# Substitutions in a minibinder against ribosomal protein bL21

A site built from strands and loops poses a mixed chemical problem. Its nonpolar side chains can be buried, but its backbone groups and charges give up water when covered and may need new partners. Here the site belonged to large ribosomal subunit protein bL21 from an Omnitrophica bacterium, and the binder was a helical protein of 81 residues. All structures were generated by modelling, and all effects on binding were predicted from them rather than measured.

Target sequence: MFAVIELGGLQFKVSEGETIAANRLDYTPGQKITVEKVLLFSDGQEVKVGQPYLKDVEVKAEVVAHTRAPKVIAFKYRKRKDSAKTIGHRQDLTTIKIEKIAA

Starting binder: SESEYEGLSAAEKYRVGLRLAREVVRLENIGERLGLPASFFRKVDRALRVAIALAEEPAAKYLAEYRRIVEEMREDVRRAQ

Helices 2 and 3 of the binder faced the target. Each variant was built from, and compared with, the best design so far, called the parent sequence.

## D45N

Binder D45, in helix 3, only grazed target K13. The D45N variant was predicted to bind better and became the parent sequence. Asparagine made the same marginal contact, so the interface did not explain why removing the charge helped.

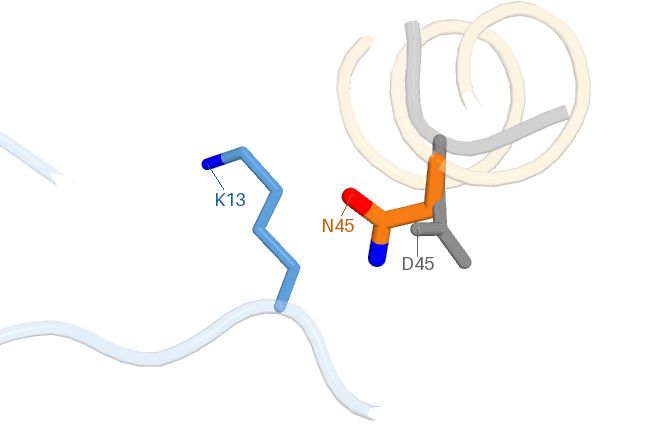
D45N beside target K13, with the old side chain gray, the new one orange and target residues blue, as in all close-ups. These views use one predicted model apiece and draw its polar contacts as dashes; a bond that most other predictions lack is treated as absent in the text.

## Y14T, E28R and E56Y

Binder Y14 hydrogen-bonded to the backbone of target V49 and lay against V49 and Q51. E28 formed a salt bridge with target K13, and E56 rested on target P52. Together, the substitutions produced much looser predicted binding, with no reliable placement of the binder. Shortening the tyrosine or setting arginine near a lysine could have contributed, but the effects were inseparable.

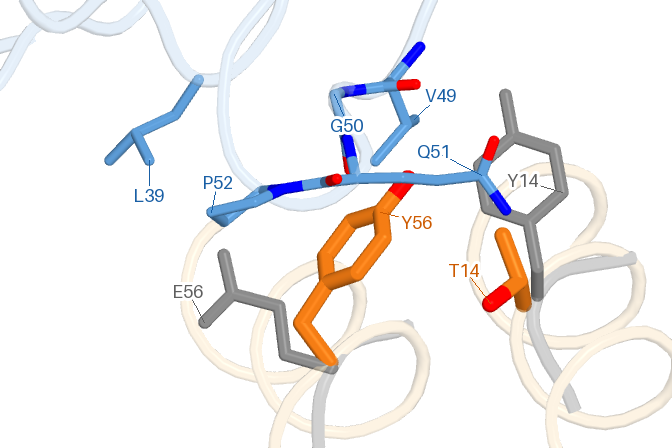
E56Y and Y14T, superimposed on the parent's pose, with target L39, V49, G50, Q51 and P52.

## L18H

Binder L18, in helix 2, covered target V47 and V49. The computed effect of L18H was roughly neutral, and leucine stayed. Histidine kept the V49 contact and hydrogen-bonded to the V47 backbone, perhaps compensating for lost nonpolar packing.

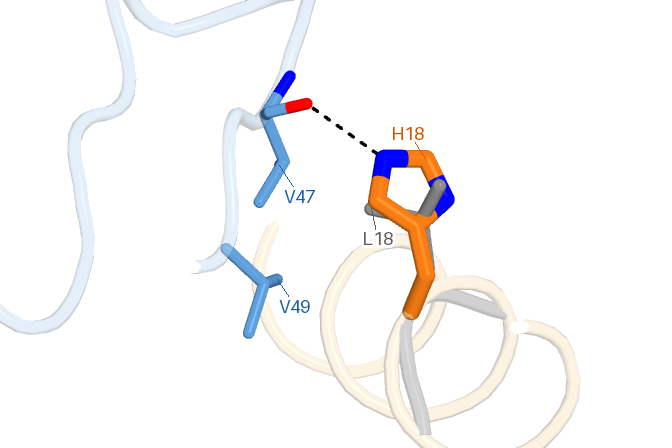
L18H with target V47 and V49.

## A21V, A55S and E56K

Binder A21 skimmed target L40, V47 and V49, A55 skimmed V49, and E56 contacted P52. Once all three substitutions were introduced, the modelled interaction weakened, and they were discarded.

V21 packed against the residues alanine had skimmed, while S55 lightly touched target V49 and G50. K56 formed a salt bridge with target E6 and contacted L39 and P52. However, binder V25 lost its packing on target V47. The added bulk may have disturbed the existing fit, though no single substitution could be blamed.

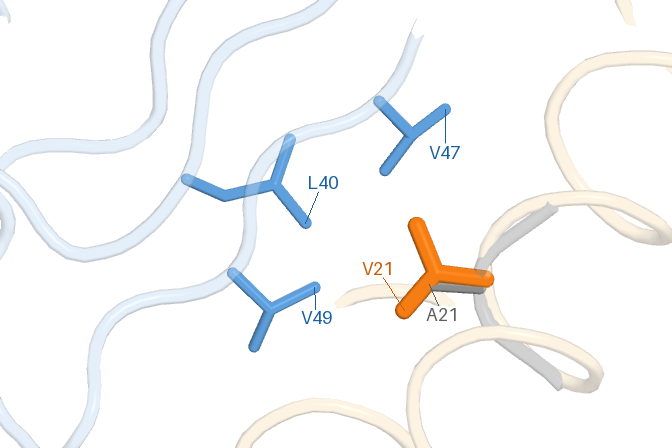
A21V with target L40, V47 and V49.

## R22E

Binder R22, in helix 2, leaned on target V47. The R22E variant was expected to bind less well and was dropped. Glutamate preserved the contact, suggesting that the cost lay in bringing a negative charge near target E46.

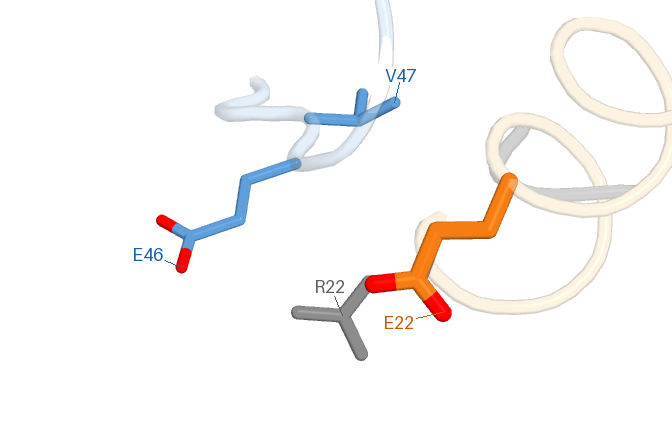
R22E with target E46 and V47.

## R22M, E28D and N29T

In helix 2, R22 contacted target V47, E28 paired with target K13, and N29 hydrogen-bonded to the backbone of target G44. Relative to the parent sequence, this combination gave far looser predicted binding. No trustworthy pose emerged. The shorter aspartate and threonine might have failed to reach their partners, but methionine could also have been responsible.

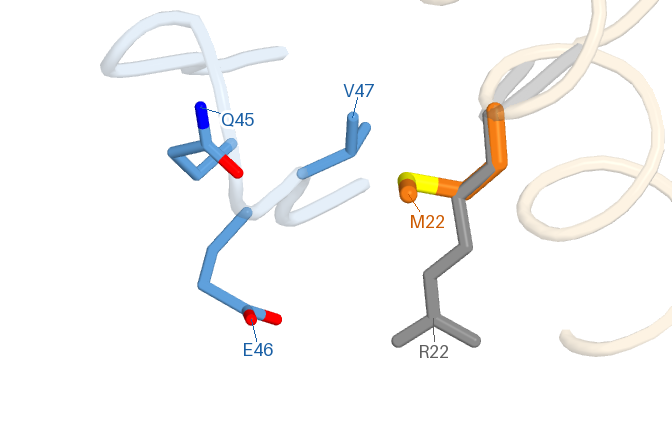
R22M, superimposed on the parent's pose, with target Q45, E46 and V47.

## R22Q

This substitution exchanged the arginine lying on target V47 for an uncharged amide. The prediction for R22Q was about neutral, so arginine remained. Glutamine still packed on V47, suggesting that a polar side chain could serve here without a positive charge.

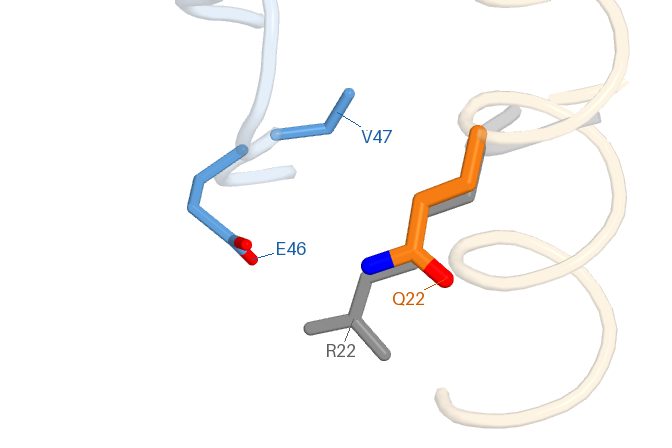
R22Q with target E46 and V47.

## Y14E

Binder Y14, in helix 2, contacted target V49 and Q51 and hydrogen-bonded to the V49 backbone. With Y14E, the computed interaction weakened, and tyrosine was retained. Glutamate kept only the Q51 contact. It has neither a broad ring to cover valine nor, when ionized, a hydrogen to donate, which probably accounted for the loss.

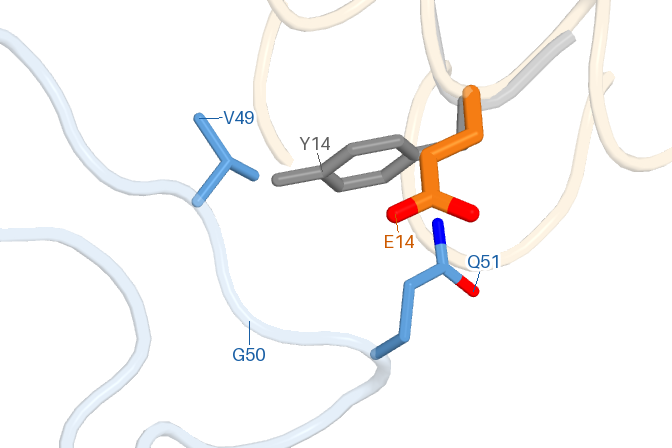
Y14E with target V49, G50 and Q51.

## V25N, N45H and A55G

Binder V25 nestled against target F2, G44 and V47, whereas N45 and A55 only brushed target K13 and V49, respectively. The triple variant was predicted to bind much less well and had no dependable pose. Burying an amide in a nonpolar patch, or loosening helix 3 with glycine, were plausible causes that this variant could not distinguish.

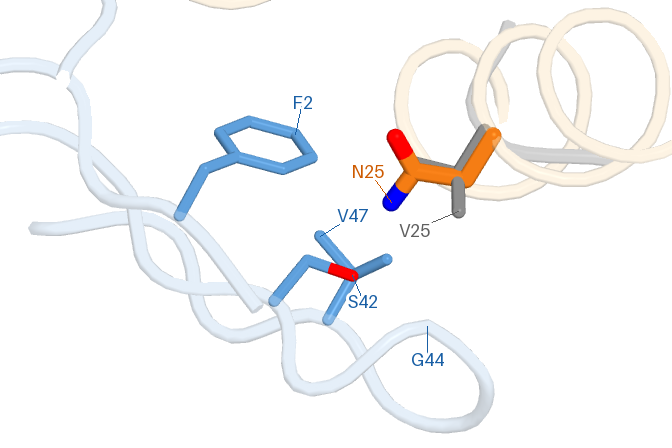
V25N, superimposed on the parent's pose, with target F2, S42, G44 and V47.

## I52V

Binder I52, in helix 3, sat on a hydrophobic patch formed by target V4, L39 and L40. I52V produced far looser predicted binding than the parent sequence, and the binder could not be placed with confidence. Valine is just one carbon smaller, so isoleucine's full reach was probably needed to fill this patch.

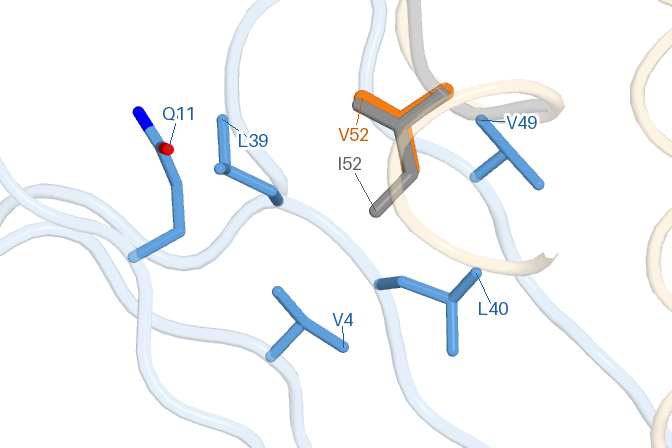
I52V with target V4, Q11, L39, L40 and V49.

## R22M

Methionine now replaced the arginine on target V47 with no accompanying changes. The computed effect was strongly unfavorable, and no reliable pose was found. R22M alone was therefore enough to reproduce the outcome of its earlier combination. Since glutamine had been tolerated, lost charge was an insufficient explanation; the position may have preferred a polar tip.

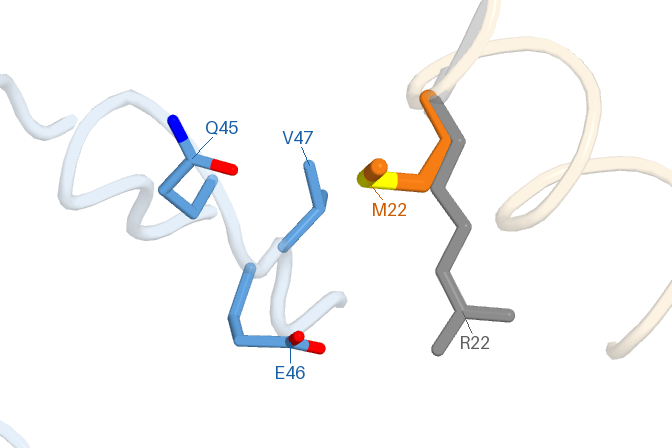
R22M alone, superimposed on the parent's pose, with target Q45, E46 and V47.

## N29D

Binder N29 hydrogen-bonded to the backbone of G44, in a target loop. Once N29D was introduced, the predicted interaction weakened sharply and the pose became uncertain. Aspartate resembles asparagine in shape but lacks its amide hydrogens. If N29 donated to a backbone carbonyl, the substitution would have replaced attraction with repulsion.

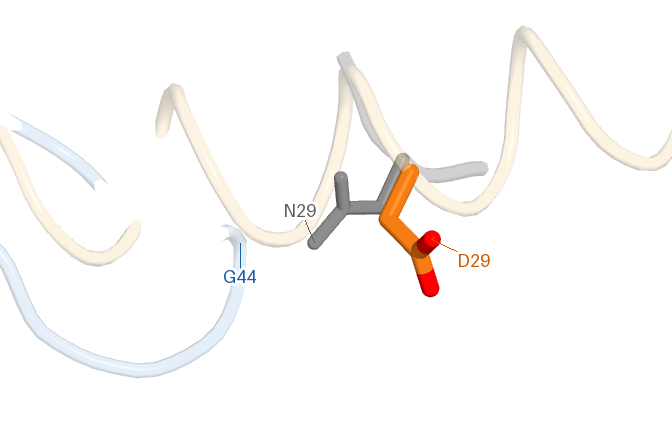
N29D with target G44.

## V25I

Binder V25, in helix 2, fitted among target F2, G44 and V47. The V25I variant was expected to bind far less well, and modelling gave no credible pose. Isoleucine is also hydrophobic and branched, so the likeliest problem was a lack of room for its extra carbon.

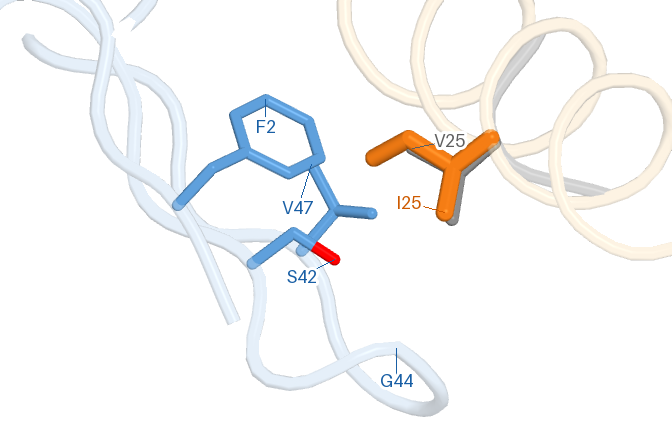
V25I, superimposed on the parent's pose, with target F2, S42, G44 and V47.

## L18D

Binder L18 lay across target V47 and V49. Compared with the parent sequence, L18D gave much looser modelled binding. Aspartate scarcely reached either valine, and a new hydrogen bond from binder R49 to the backbone of target Q11 did not compensate. Given that histidine had been accepted, the position seemed to tolerate polarity, but not a short, charged side chain.

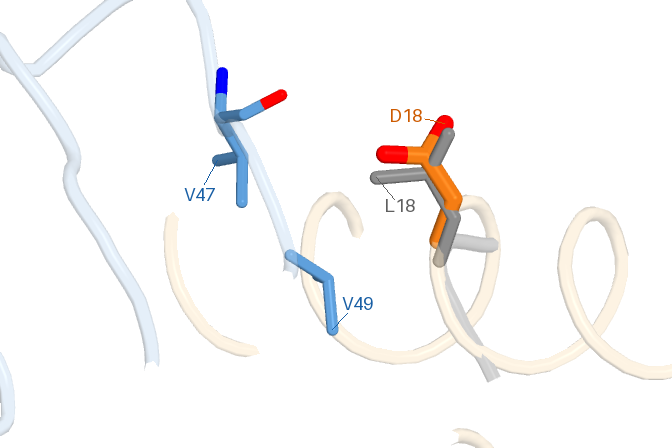
L18D with target V47 and V49.

## S3E, E56R and R68E

Binder S3 in helix 1 and R68 in helix 4 made no persistent target contact, while E56 in helix 3 touched target P52. The combined effect was predicted to be favorable, and this variant became the parent sequence.

R56 packed against target V49 and P52 and hydrogen-bonded to the P52 backbone, while both new glutamates stayed off the interface. Elsewhere, binder L18 gained contact with target K48, and R22 formed a salt bridge with target E46. Arginine's reach and donor groups offered a plausible explanation, but its contribution was not isolated.

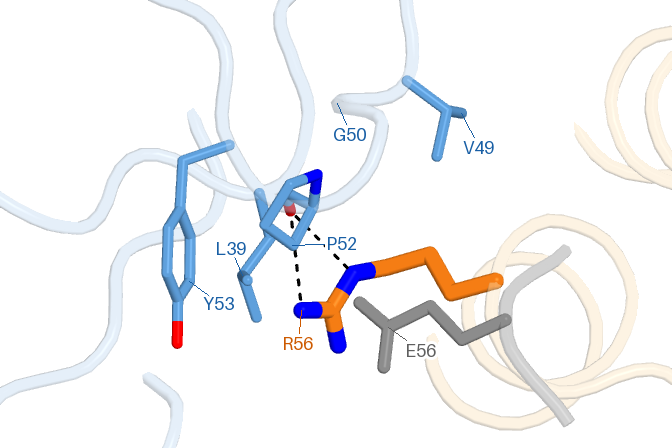
E56R with target L39, V49, G50, P52 and Y53.

## A38S

Binder A38, in helix 3, had no lasting contact with the target. With A38S, the modelled interaction persisted essentially unaltered, and alanine was kept. Serine also stayed clear of the target, consistent with the lack of effect.

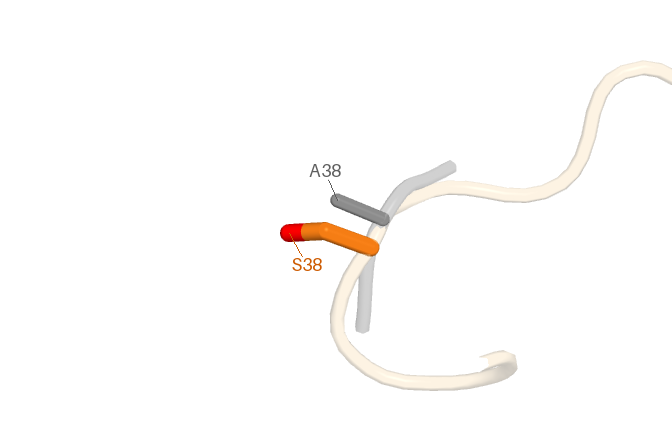
A38S, with no target residue near enough to draw.

## R22K

Binder R22 now paired with target E46 as well as packing on V47. The R22K variant was predicted to bind about equally well and was not adopted. Lysine preserved both interactions, although binder L18 lost contact with target V49. A long chain with a positive tip apparently sufficed to stand in for arginine.

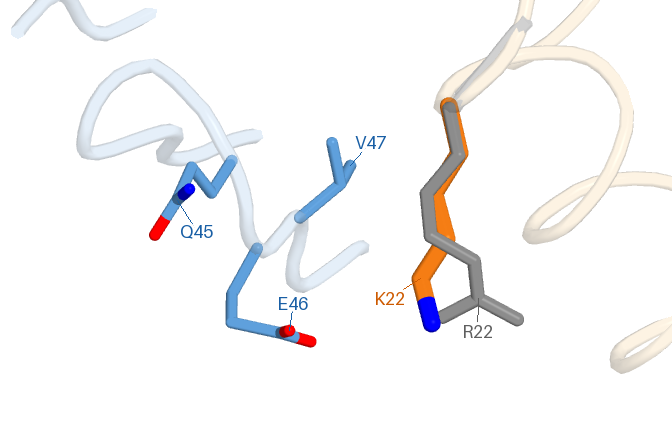
R22K with target Q45, E46 and V47.

## Y66L

Binder Y66, in helix 4, did not consistently touch the target. Y66L produced much tighter predicted binding and became the parent sequence. Leucine made no steady target contact either, but binder A21 gained packing on target V47 while L18 lost its contacts with target K48 and V49. Repacking within the binder may have adjusted helix 2, although these contacts did not explain the size of the gain.

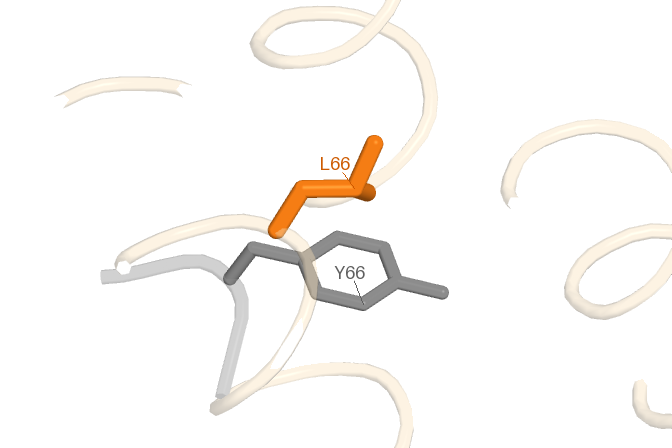
Y66L, with no target residue near enough to draw.

## E28M

Binder E28, in helix 2, formed a salt bridge with target K13. The computed effect of E28M was approximately neutral, and glutamate stayed. Methionine gave up the ion pair and packed on target F2 instead, apparently an even trade.

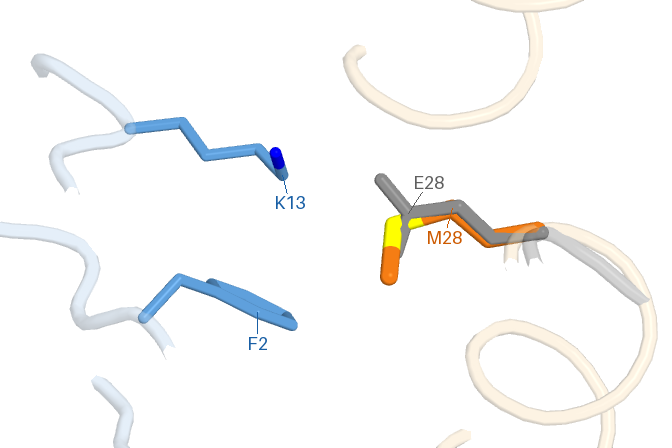
E28M with target F2 and K13.

## The final design and the target's preferences

The best design carried S3E, D45N, E56R, Y66L and R68E. It was predicted to bind far better than the starting binder, with a confidently modelled interface.

Final binder: SEEEYEGLSAAEKYRVGLRLAREVVRLENIGERLGLPASFFRKVNRALRVAIALAREPAAKYLAELREIVEEMREDVRRAQ

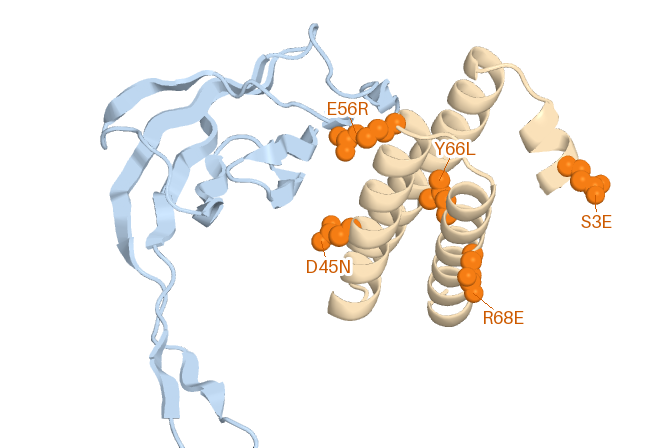
The final complex, with the target pale blue, the binder pale orange and side chains that differ from the start as orange spheres.

The predictions favored closely fitted nonpolar side chains at the center of the interface: isoleucine at binder position 52 against target V4, L39 and L40, and valine at 25 against target F2, G44 and V47. Binder L18 and A21 also covered target V47, A55 covered V49, and L48 lay on F2 and K13. Around this center, the models favored tyrosine at binder position 14 and asparagine at 29, hydrogen-bonded to the backbones of target V49 and G44.

Other binder positions allowed more choice. Position 22 accepted arginine, lysine or glutamine, position 18 leucine or histidine, and position 28 either glutamate for target K13 or methionine for target F2. The predictions also favored N45 and L66, for reasons the contacts left unclear. R56 was supported only as part of a combination, and its contacts were not evident in the final model.

The predictions argued against acidic residues at binder positions 14, 18, 22 and 29, against methionine at 22, and against even one carbon more at 25 or one fewer at 52.